Designing a minibinder against a bacterial nucleotidyltransferase domain

The chemical problem at this site is that greasy and charged groups sit side by side. The target, a bacterial nucleotidyltransferase domain-containing protein, presents acids (D42, D44, D76, D87), arginines (R63, R67, R92) and hydrophobic side chains (L56, M60, F78, F89). A binder has to cover nonpolar surface without burying charges that have no partner.

Target sequence: MQLTLEQKNGLKKKLVSCLSYDKEIVRIVVFGSFVDSDDPNDMDIAVFQSSDENYLTLAMKYRRKTRPIADKIPLDIFPVRSGACDDPFLSRIMCGEIIYEKRNADMAEICR

Starting binder, a helical protein of 73 residues: QKLSFKDLKKIIKKLAREFVKKIKKEKELNLEKLEKVVQKIKKEIAKKLGPNYKYFVETLVVKVVADKFGFDQ

Folding the sequences together gives this model.
């Protein structure tokens, strides 16, 4: 799928607006071919979150909220627990683009 | 041995789709039944790939299962 920079930026902003109401979300990262290519096959999104819900519940919720983007491009949403550090693919996610991050005051409350 | 993210994603999705085809008889799935299906598929994938990719396996299996049964409607 051929995308201009403006189209990519539009998709990123719309994605954030779809998820911005969820207080458990700490950070959203776009990674994979969407960041690395002008012709991405899909949009890979890591959603770092602090919820106690199981992954099925989170995945279903985030899929429902992001339906408007999924209608335009195949969307893979990966709920990642905040503080996860033992997955060998976290380095791939860390090389992605942060498109949302919670303010430092909110992060301090989560830590203590 | 580490697989690339692209290769691992393809392998997990392919395996999950193969197992999902075997679940034709479930007409009305709820979250409890979907979780059991997800856990069963995760176990089968772990037999083939080993236990090292737990976050990606679960997330990708959930995606394939949800896509098949239209649960995100």

All structures and binding effects here are computed by a model, and none is measured. Each step mutates the best design so far, the incumbent, and is compared with it. Both chains can have the same residue at the same number, so watch which chain is meant. Mutations always belong to the binder.

Step 1. The S4F, L31Y variant is predicted to be roughly affinity-neutral, so the starting design remains the incumbent. Binder position 4, in a loop, makes no lasting contact with either side chain. On helix 2, Y31 keeps the leucine's packing against target L56 and M60 and adds packing and a backbone hydrogen bond to target T57. Binder K63 loses its salt bridge to target D76, which may cancel that gain.

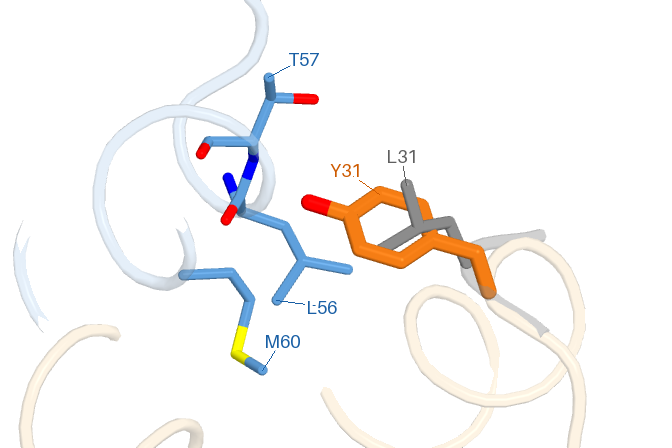
Binder mutation L31Y beside target L56, T57 and M60, with the old side chain gray, the new one orange and target residues blue. Each close-up shows one of several predicted models, with close polar atoms joined by dashes; a bond that most other predictions lack is treated as absent in the text.

Step 2. The modeled complex suggests that L8M with K9D greatly loosens binding, and the pair is dropped. No reliable pose emerges. Binder L8 has no stable contact to lose, but K9, on helix 1, forms salt bridges with target D42, D44 and D76. An aspartate facing that cluster should be repelled, making K9D the likelier cause.

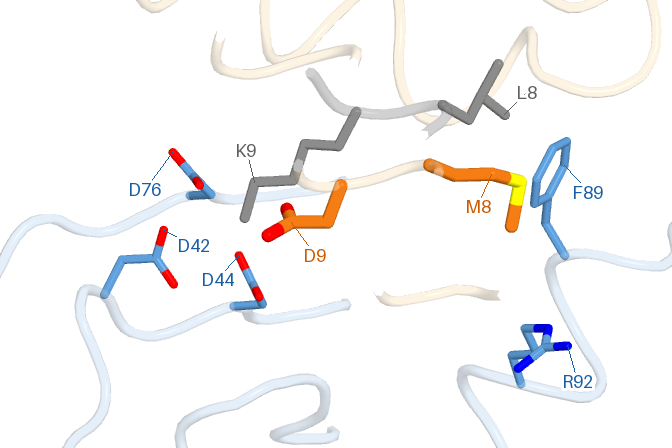
Binder mutations K9D and L8M, with target D42, D44, D76, F89 and R92.

Step 3. In this binder, F5M with Y53V hardly alters predicted binding, so the incumbent stays. Binder F5, on helix 1, lies against target F31, D44, F89 and R92, of which methionine retains F31 and R92. In the binder's loop, V53 gives up the tyrosine's contact with target P88. Apparently a flexible hydrophobe can substitute for the ring at 5, and the P88 contact is dispensable.

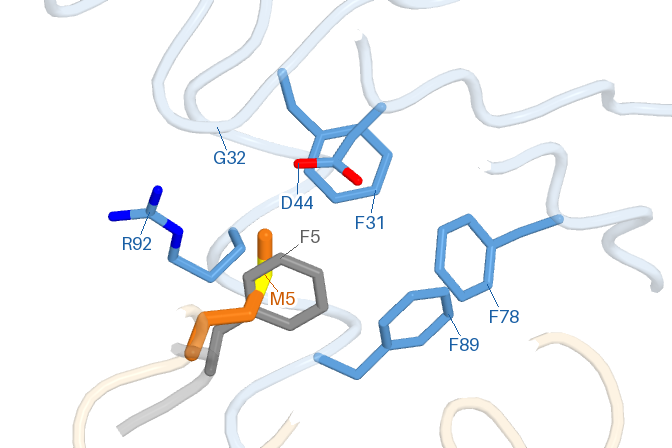
Binder mutation F5M, with target F31, G32, D44, F78, F89 and R92.

Step 4. The K9H, D67T variant is strongly affinity-reducing in the model and is discarded. Again the binder cannot be placed with confidence. Histidine is shorter than lysine and mostly uncharged at neutral pH, so it is a poor partner for the target's aspartates. D67T also removes a salt bridge from helix 3 to target R63, although two failures involving binder K9 point toward the lysine.

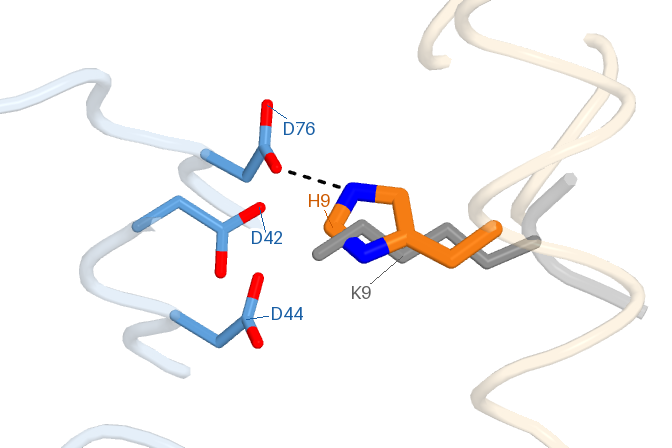
Binder mutation K9H, with target D42, D44 and D76.

Step 5. Modeling suggests that K13R with N52H leaves binding about where it is, and neither is kept. On helix 1, R13 bridges to target D42 as well as the lysine's partner, D76. Binder H52 rests on target P88, which the asparagine only grazes. Meanwhile binder L60 loses its packing on target F78, so the new contacts may simply be a trade.

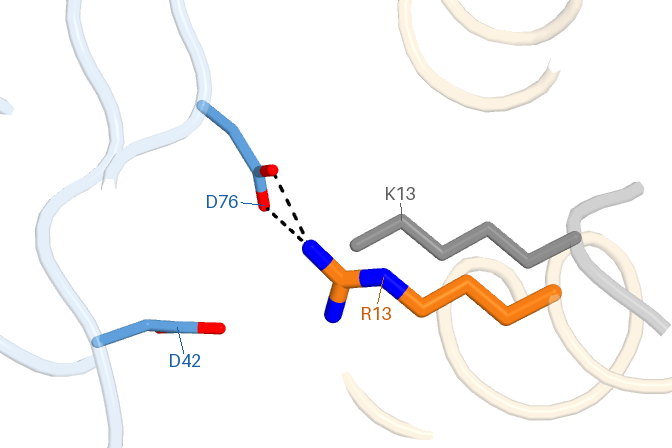
Binder mutation K13R, with target D42 and D76.

Step 6. K13T with F71Q has little effect on predicted binding, and the incumbent stands. Binder T13 loses the salt bridge to target D76, and Q71, in the C-terminal loop, loses the phenylalanine's contact with target M60. Both interactions therefore look expendable here. Position 13 can apparently give up its charge, even though it neighbors the same acids as position 9.

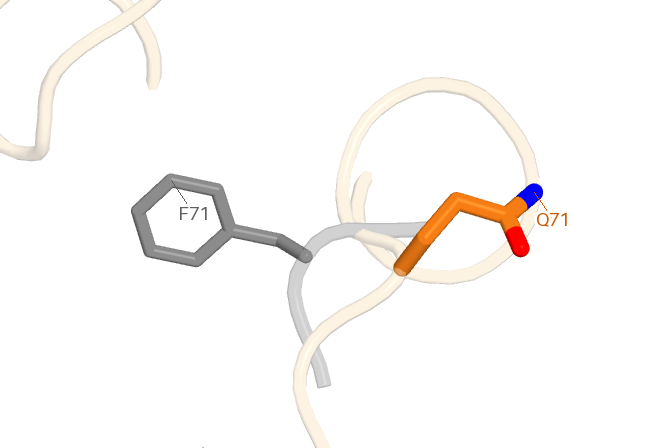
Binder mutation F71Q, with the old binder laid onto the new pose and no target residue near enough to draw.

Step 7. The V62T, A66L variant is predicted to enhance affinity and becomes the incumbent. Both positions are on helix 3. Binder T62 packs on target L56 just as valine does. A66 scarcely reaches the target, whereas L66 settles against its L56, A59, M60 and R63. Filling that mostly nonpolar space is the natural explanation, though the two mutations are not tested apart.

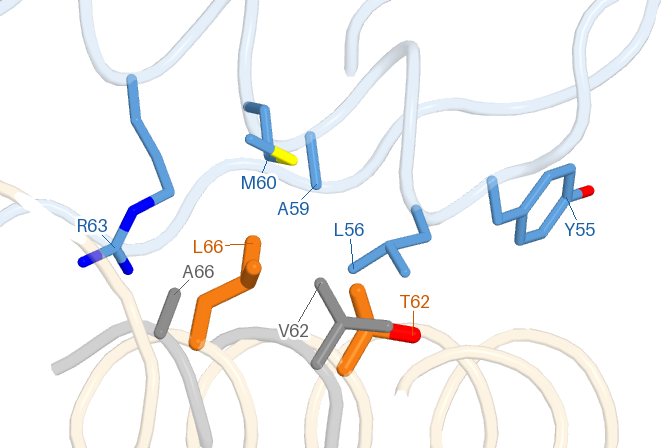
Binder mutations A66L and V62T, with target Y55, L56, A59, M60 and R63.

Step 8. The modeled complex suggests that K13R with L60K loosens binding, so the pair is rejected. On helix 3, K60 keeps the leucine's contact with target F78 and gains a salt bridge to target D76, while binder R13 now has no consistent partner. The new lysine may compete for D76, or pay to shed water beside F78. An added salt bridge need not be a net gain.

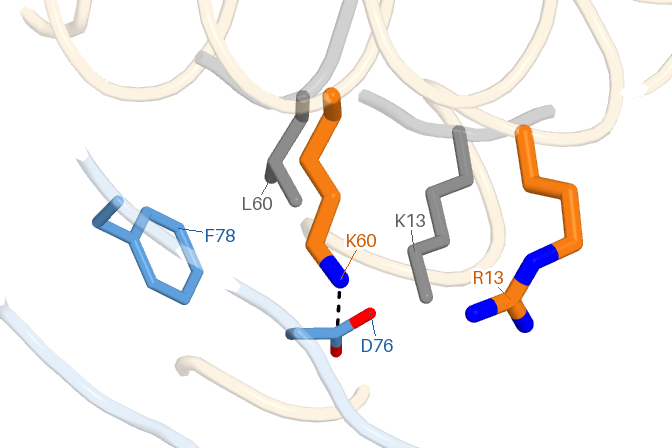
Binder mutations L60K and K13R, with target D76 and F78.

Step 9. L31K with E58K boosts predicted binding, and both are carried forward. Binder K31 still packs on target L56 and M60, presumably through its methylenes, and adds packing and a hydrogen bond to target T57. On helix 3, K58 lies against target Y55 as the glutamate does. Binder Y55 also trades target A84 for F78 and P79, with a hydrogen bond to the P79 backbone. Any of these changes could contribute.

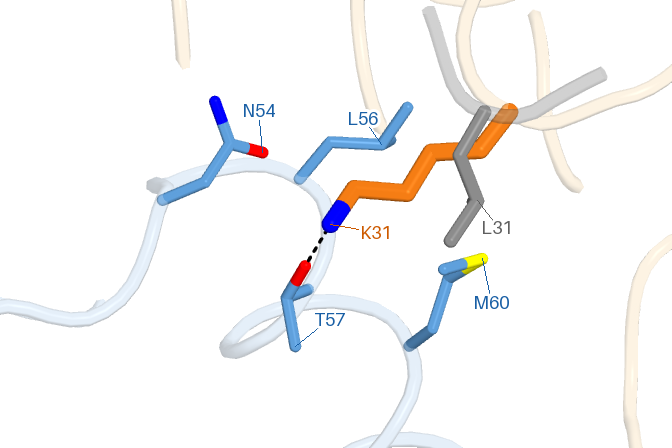
Binder mutation L31K, with target N54, L56, T57 and M60.

Step 10. The F5Y, L66K variant is computed to be sharply affinity-reducing and is set aside. It yields no trustworthy pose to inspect. Tyrosine adds only a hydroxyl to the binder ring that sits by target F31, F89 and R92. Lysine at 66 brings a positive charge to target L56 and M60, right beside R63. That looks the harsher change, but this step cannot separate them.

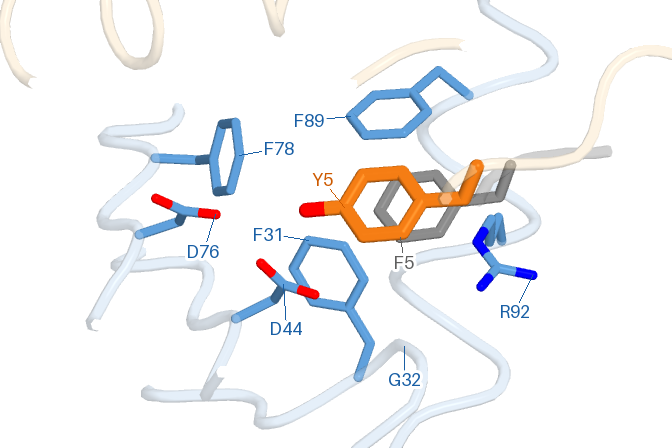
Binder mutation F5Y, with target F31, G32, D44, D76, F78, F89 and R92.

Step 11. In the model, K31Y with K63D loosens binding, and the incumbent is retained. Binder Y31 keeps only target M60, losing L56 and T57. On helix 3, D63 pairs with target R63 but sits near target D76, previously the lysine's salt-bridge partner. The reversal thus relieves one repulsion and creates another. Since tyrosine at 31 is tolerated in step 1, the aspartate is a plausible contributor.

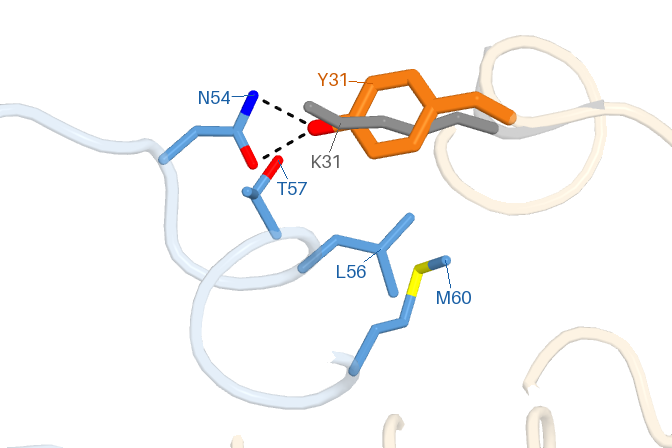
Binder mutation K31Y, with target N54, L56, T57 and M60.

Step 12. Together, K31Q, Y55F and D67V barely alter predicted binding, and none is adopted. Binder Q31 preserves the hydrogen bond to target T57. On helix 3, F55 loses the tyrosine's hydrogen bonds to the target backbone but still packs on target F78, P79, V80 and F89. Binder V67 gives up the salt bridge to target R63. That this loss is tolerated strengthens the case against K9H in step 4.

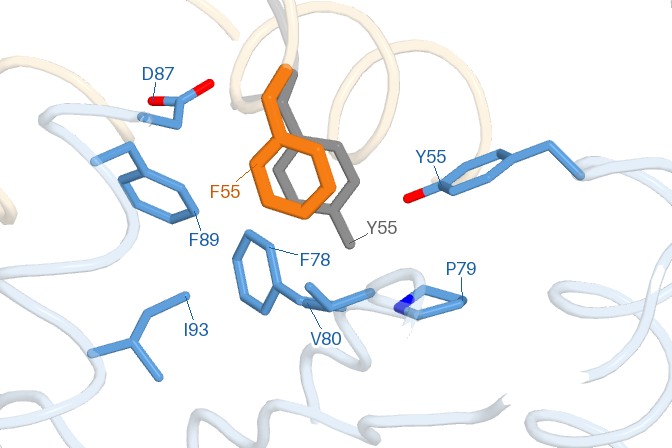
Binder mutation Y55F, with target Y55, F78, P79, V80, D87, F89 and I93.

Step 13. The Y55R, F56L variant is affinity-enhancing by prediction and takes over as incumbent. Binder R55 leaves target F78, P79 and V80, keeps F89, and forms a salt bridge with D87. Binder L56 covers target F78 and F89 as the phenylalanine does. Arginine plausibly suits this spot because it can lie along a ring while reaching an acid, although the smaller neighbor may help too.

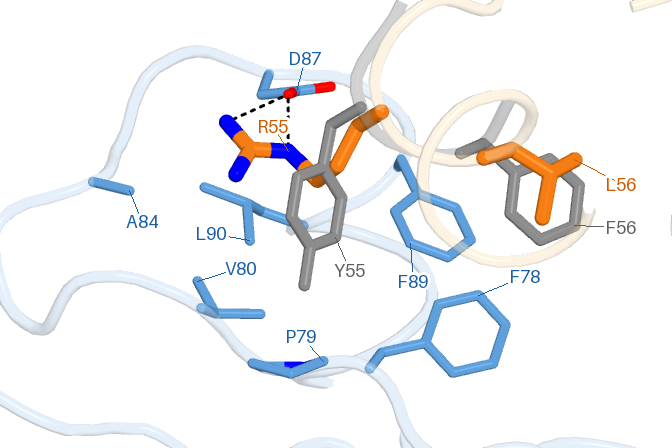
Binder mutations Y55R and F56L, with target F78, P79, V80, A84, D87, F89 and L90.

Step 14. The modeled complex suggests that F5N with K6L loosens binding drastically, so both are dropped. Binder N5 only brushes target F89 and R92 and loses F31 and D44. Next door, L6 gains packing on target N41, evidently no compensation. Taken with the tolerated methionine in step 3, this suggests that position 5 needs bulk and nonpolar surface, which asparagine lacks.

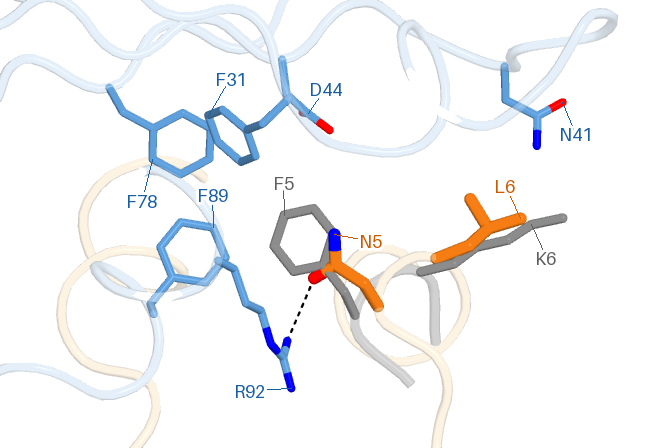
Binder mutations F5N and K6L, with target F31, N41, D44, F78, F89 and R92.

Step 15. Combining F5Y, K13R and L34I boosts predicted binding, giving a new incumbent. Binder Y5 loses target F31 but keeps F89 and R92, and forms a hydrogen bond with D44. Binder R13 bridges target D42 and D76, and I34, on helix 2, packs on target L56, which the leucine hardly meets. The credit cannot be divided, but with tyrosine acceptable here, L66K becomes the probable culprit in step 10.

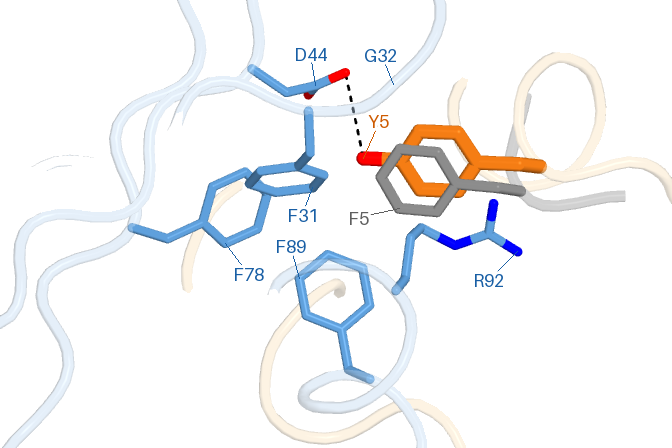
Binder mutation F5Y, with target F31, G32, D44, F78, F89 and R92.

Step 16. The T59P, V64I variant comes out about affinity-neutral in the model and is not kept. Binder P59 still packs on target F78 but loses the threonine's hydrogen bond to target Y55. Position 64 makes no lasting target contact either way, and binder Y5 regains target F31. Proline usually strains a helix, so I would treat its apparent tolerance in helix 3 cautiously.

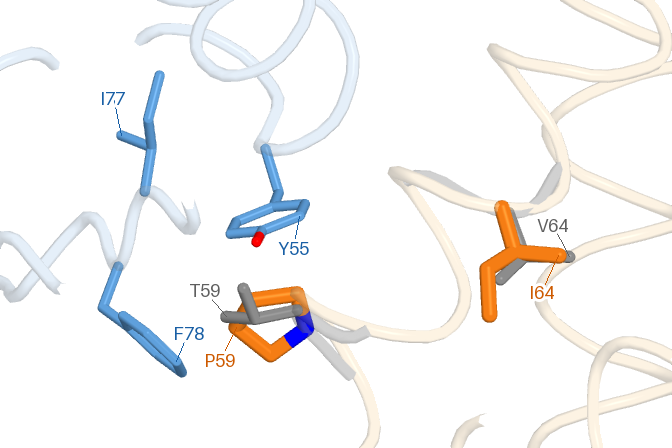
Binder mutations T59P and V64I, with target Y55, I77 and F78.

Step 17. Modeling suggests that T59P with F71V leaves binding essentially unchanged, so the incumbent remains. The proline behaves as before. Binder V71 leaves target M60 and makes a backbone hydrogen bond with target R63, while binder D72 switches its salt bridge from target R63 to R64. The tail seems to have several comparable ways to rest on these arginines.

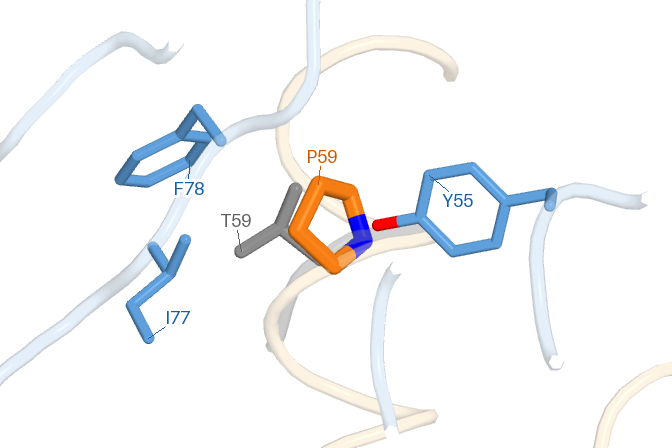
Binder mutation T59P, with target Y55, I77 and F78.

Step 18. K31L, E35L and L66E together greatly reduce predicted binding and are rejected. Binder L31 trades target L56 and T57 for M60, while L35, on helix 2, gains target L56. Binder E66 forms a salt bridge with target R63 but loses L56, and binder D72 loses its own bridge to that arginine. As in step 10, a charge at 66 probably suits the nonpolar patch poorly, though the lost T57 hydrogen bond may add to the cost.

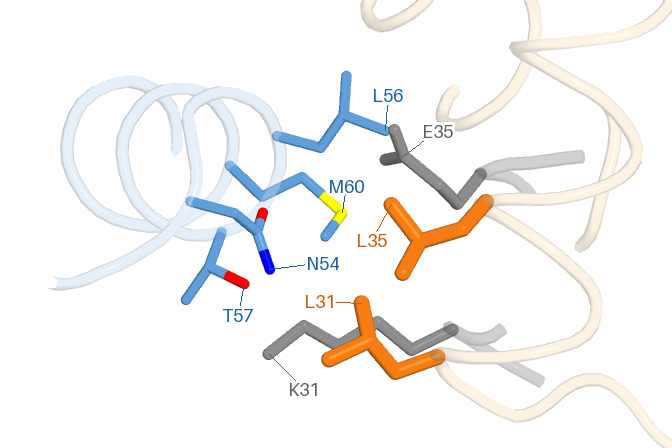
Binder mutations K31L and E35L, with target N54, L56, T57 and M60.

Step 19. The L60N, T62F variant is predicted to be severely affinity-reducing and is discarded. The model finds no convincing pose. In the incumbent, binder T62 packs on target Y55, where a phenyl ring may not fit. Binder L60 only skims target D76, but asparagine could weaken helix 3. The contacts do not settle which matters.

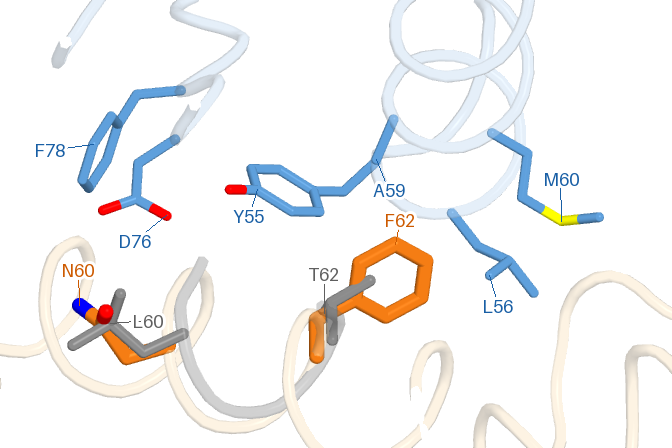
Binder mutations T62F and L60N, with target Y55, L56, A59, M60, D76 and F78.

The best design overall is the incumbent from step 15, carrying F5Y, K13R, L31K, L34I, Y55R, F56L, E58K, V62T and A66L. Its interface is modeled with confidence, and its predicted binding is far better than the starting design's.

Final binder: QKLSYKDLKKIIRKLAREFVKKIKKEKELNKEKIEKVVQKIKKEIAKKLGPNYKRLVKTLVTKVVLDKFGFDQ

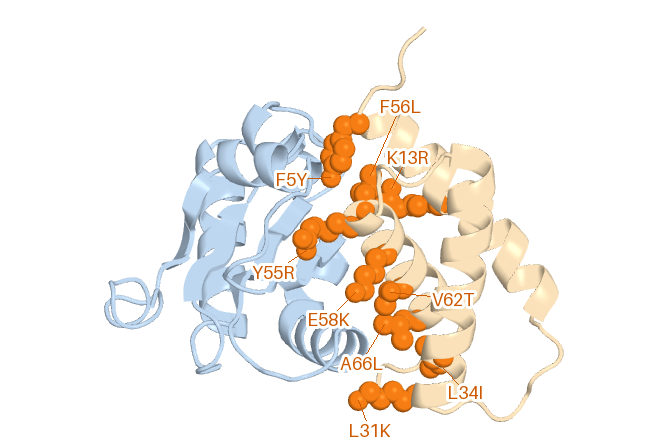
The final complex, with the target pale blue, the binder pale orange and side chains that differ from the start as orange spheres.

So what does this target want? On helix 1, the predictions favor lysine at binder position 9, facing target D42, D44 and D76, and a bulky, largely nonpolar residue at 5 against target F89 and R92. Tyrosine there can also hydrogen-bond to target D44. Arginine at 13 can reach the same acidic cluster but looks optional.

On helix 3, they favor leucine at 66 against target L56 and M60, a hydrophobe at 56 against target F78 and F89, and arginine at 55 beside target D87. The best design also has K58 and a compact T62 against target Y55. From helix 2, it offers K31, a long side chain with a polar tip for target T57, and I34 for target L56. Binder positions 53, 59, 67 and 71 appear forgiving.

The predictions argue against replacing binder K9, a small polar residue at 5, or either charge at 66. Polar residues at 60, an acid at 63 and a large ring at 62 are also suspect. All of these are tested alongside other mutations, so each assignment is an inference. Be wary of a new salt bridge placed beside nonpolar surface, since the variants that gain one at binder 60 or 66 are both predicted to bind worse.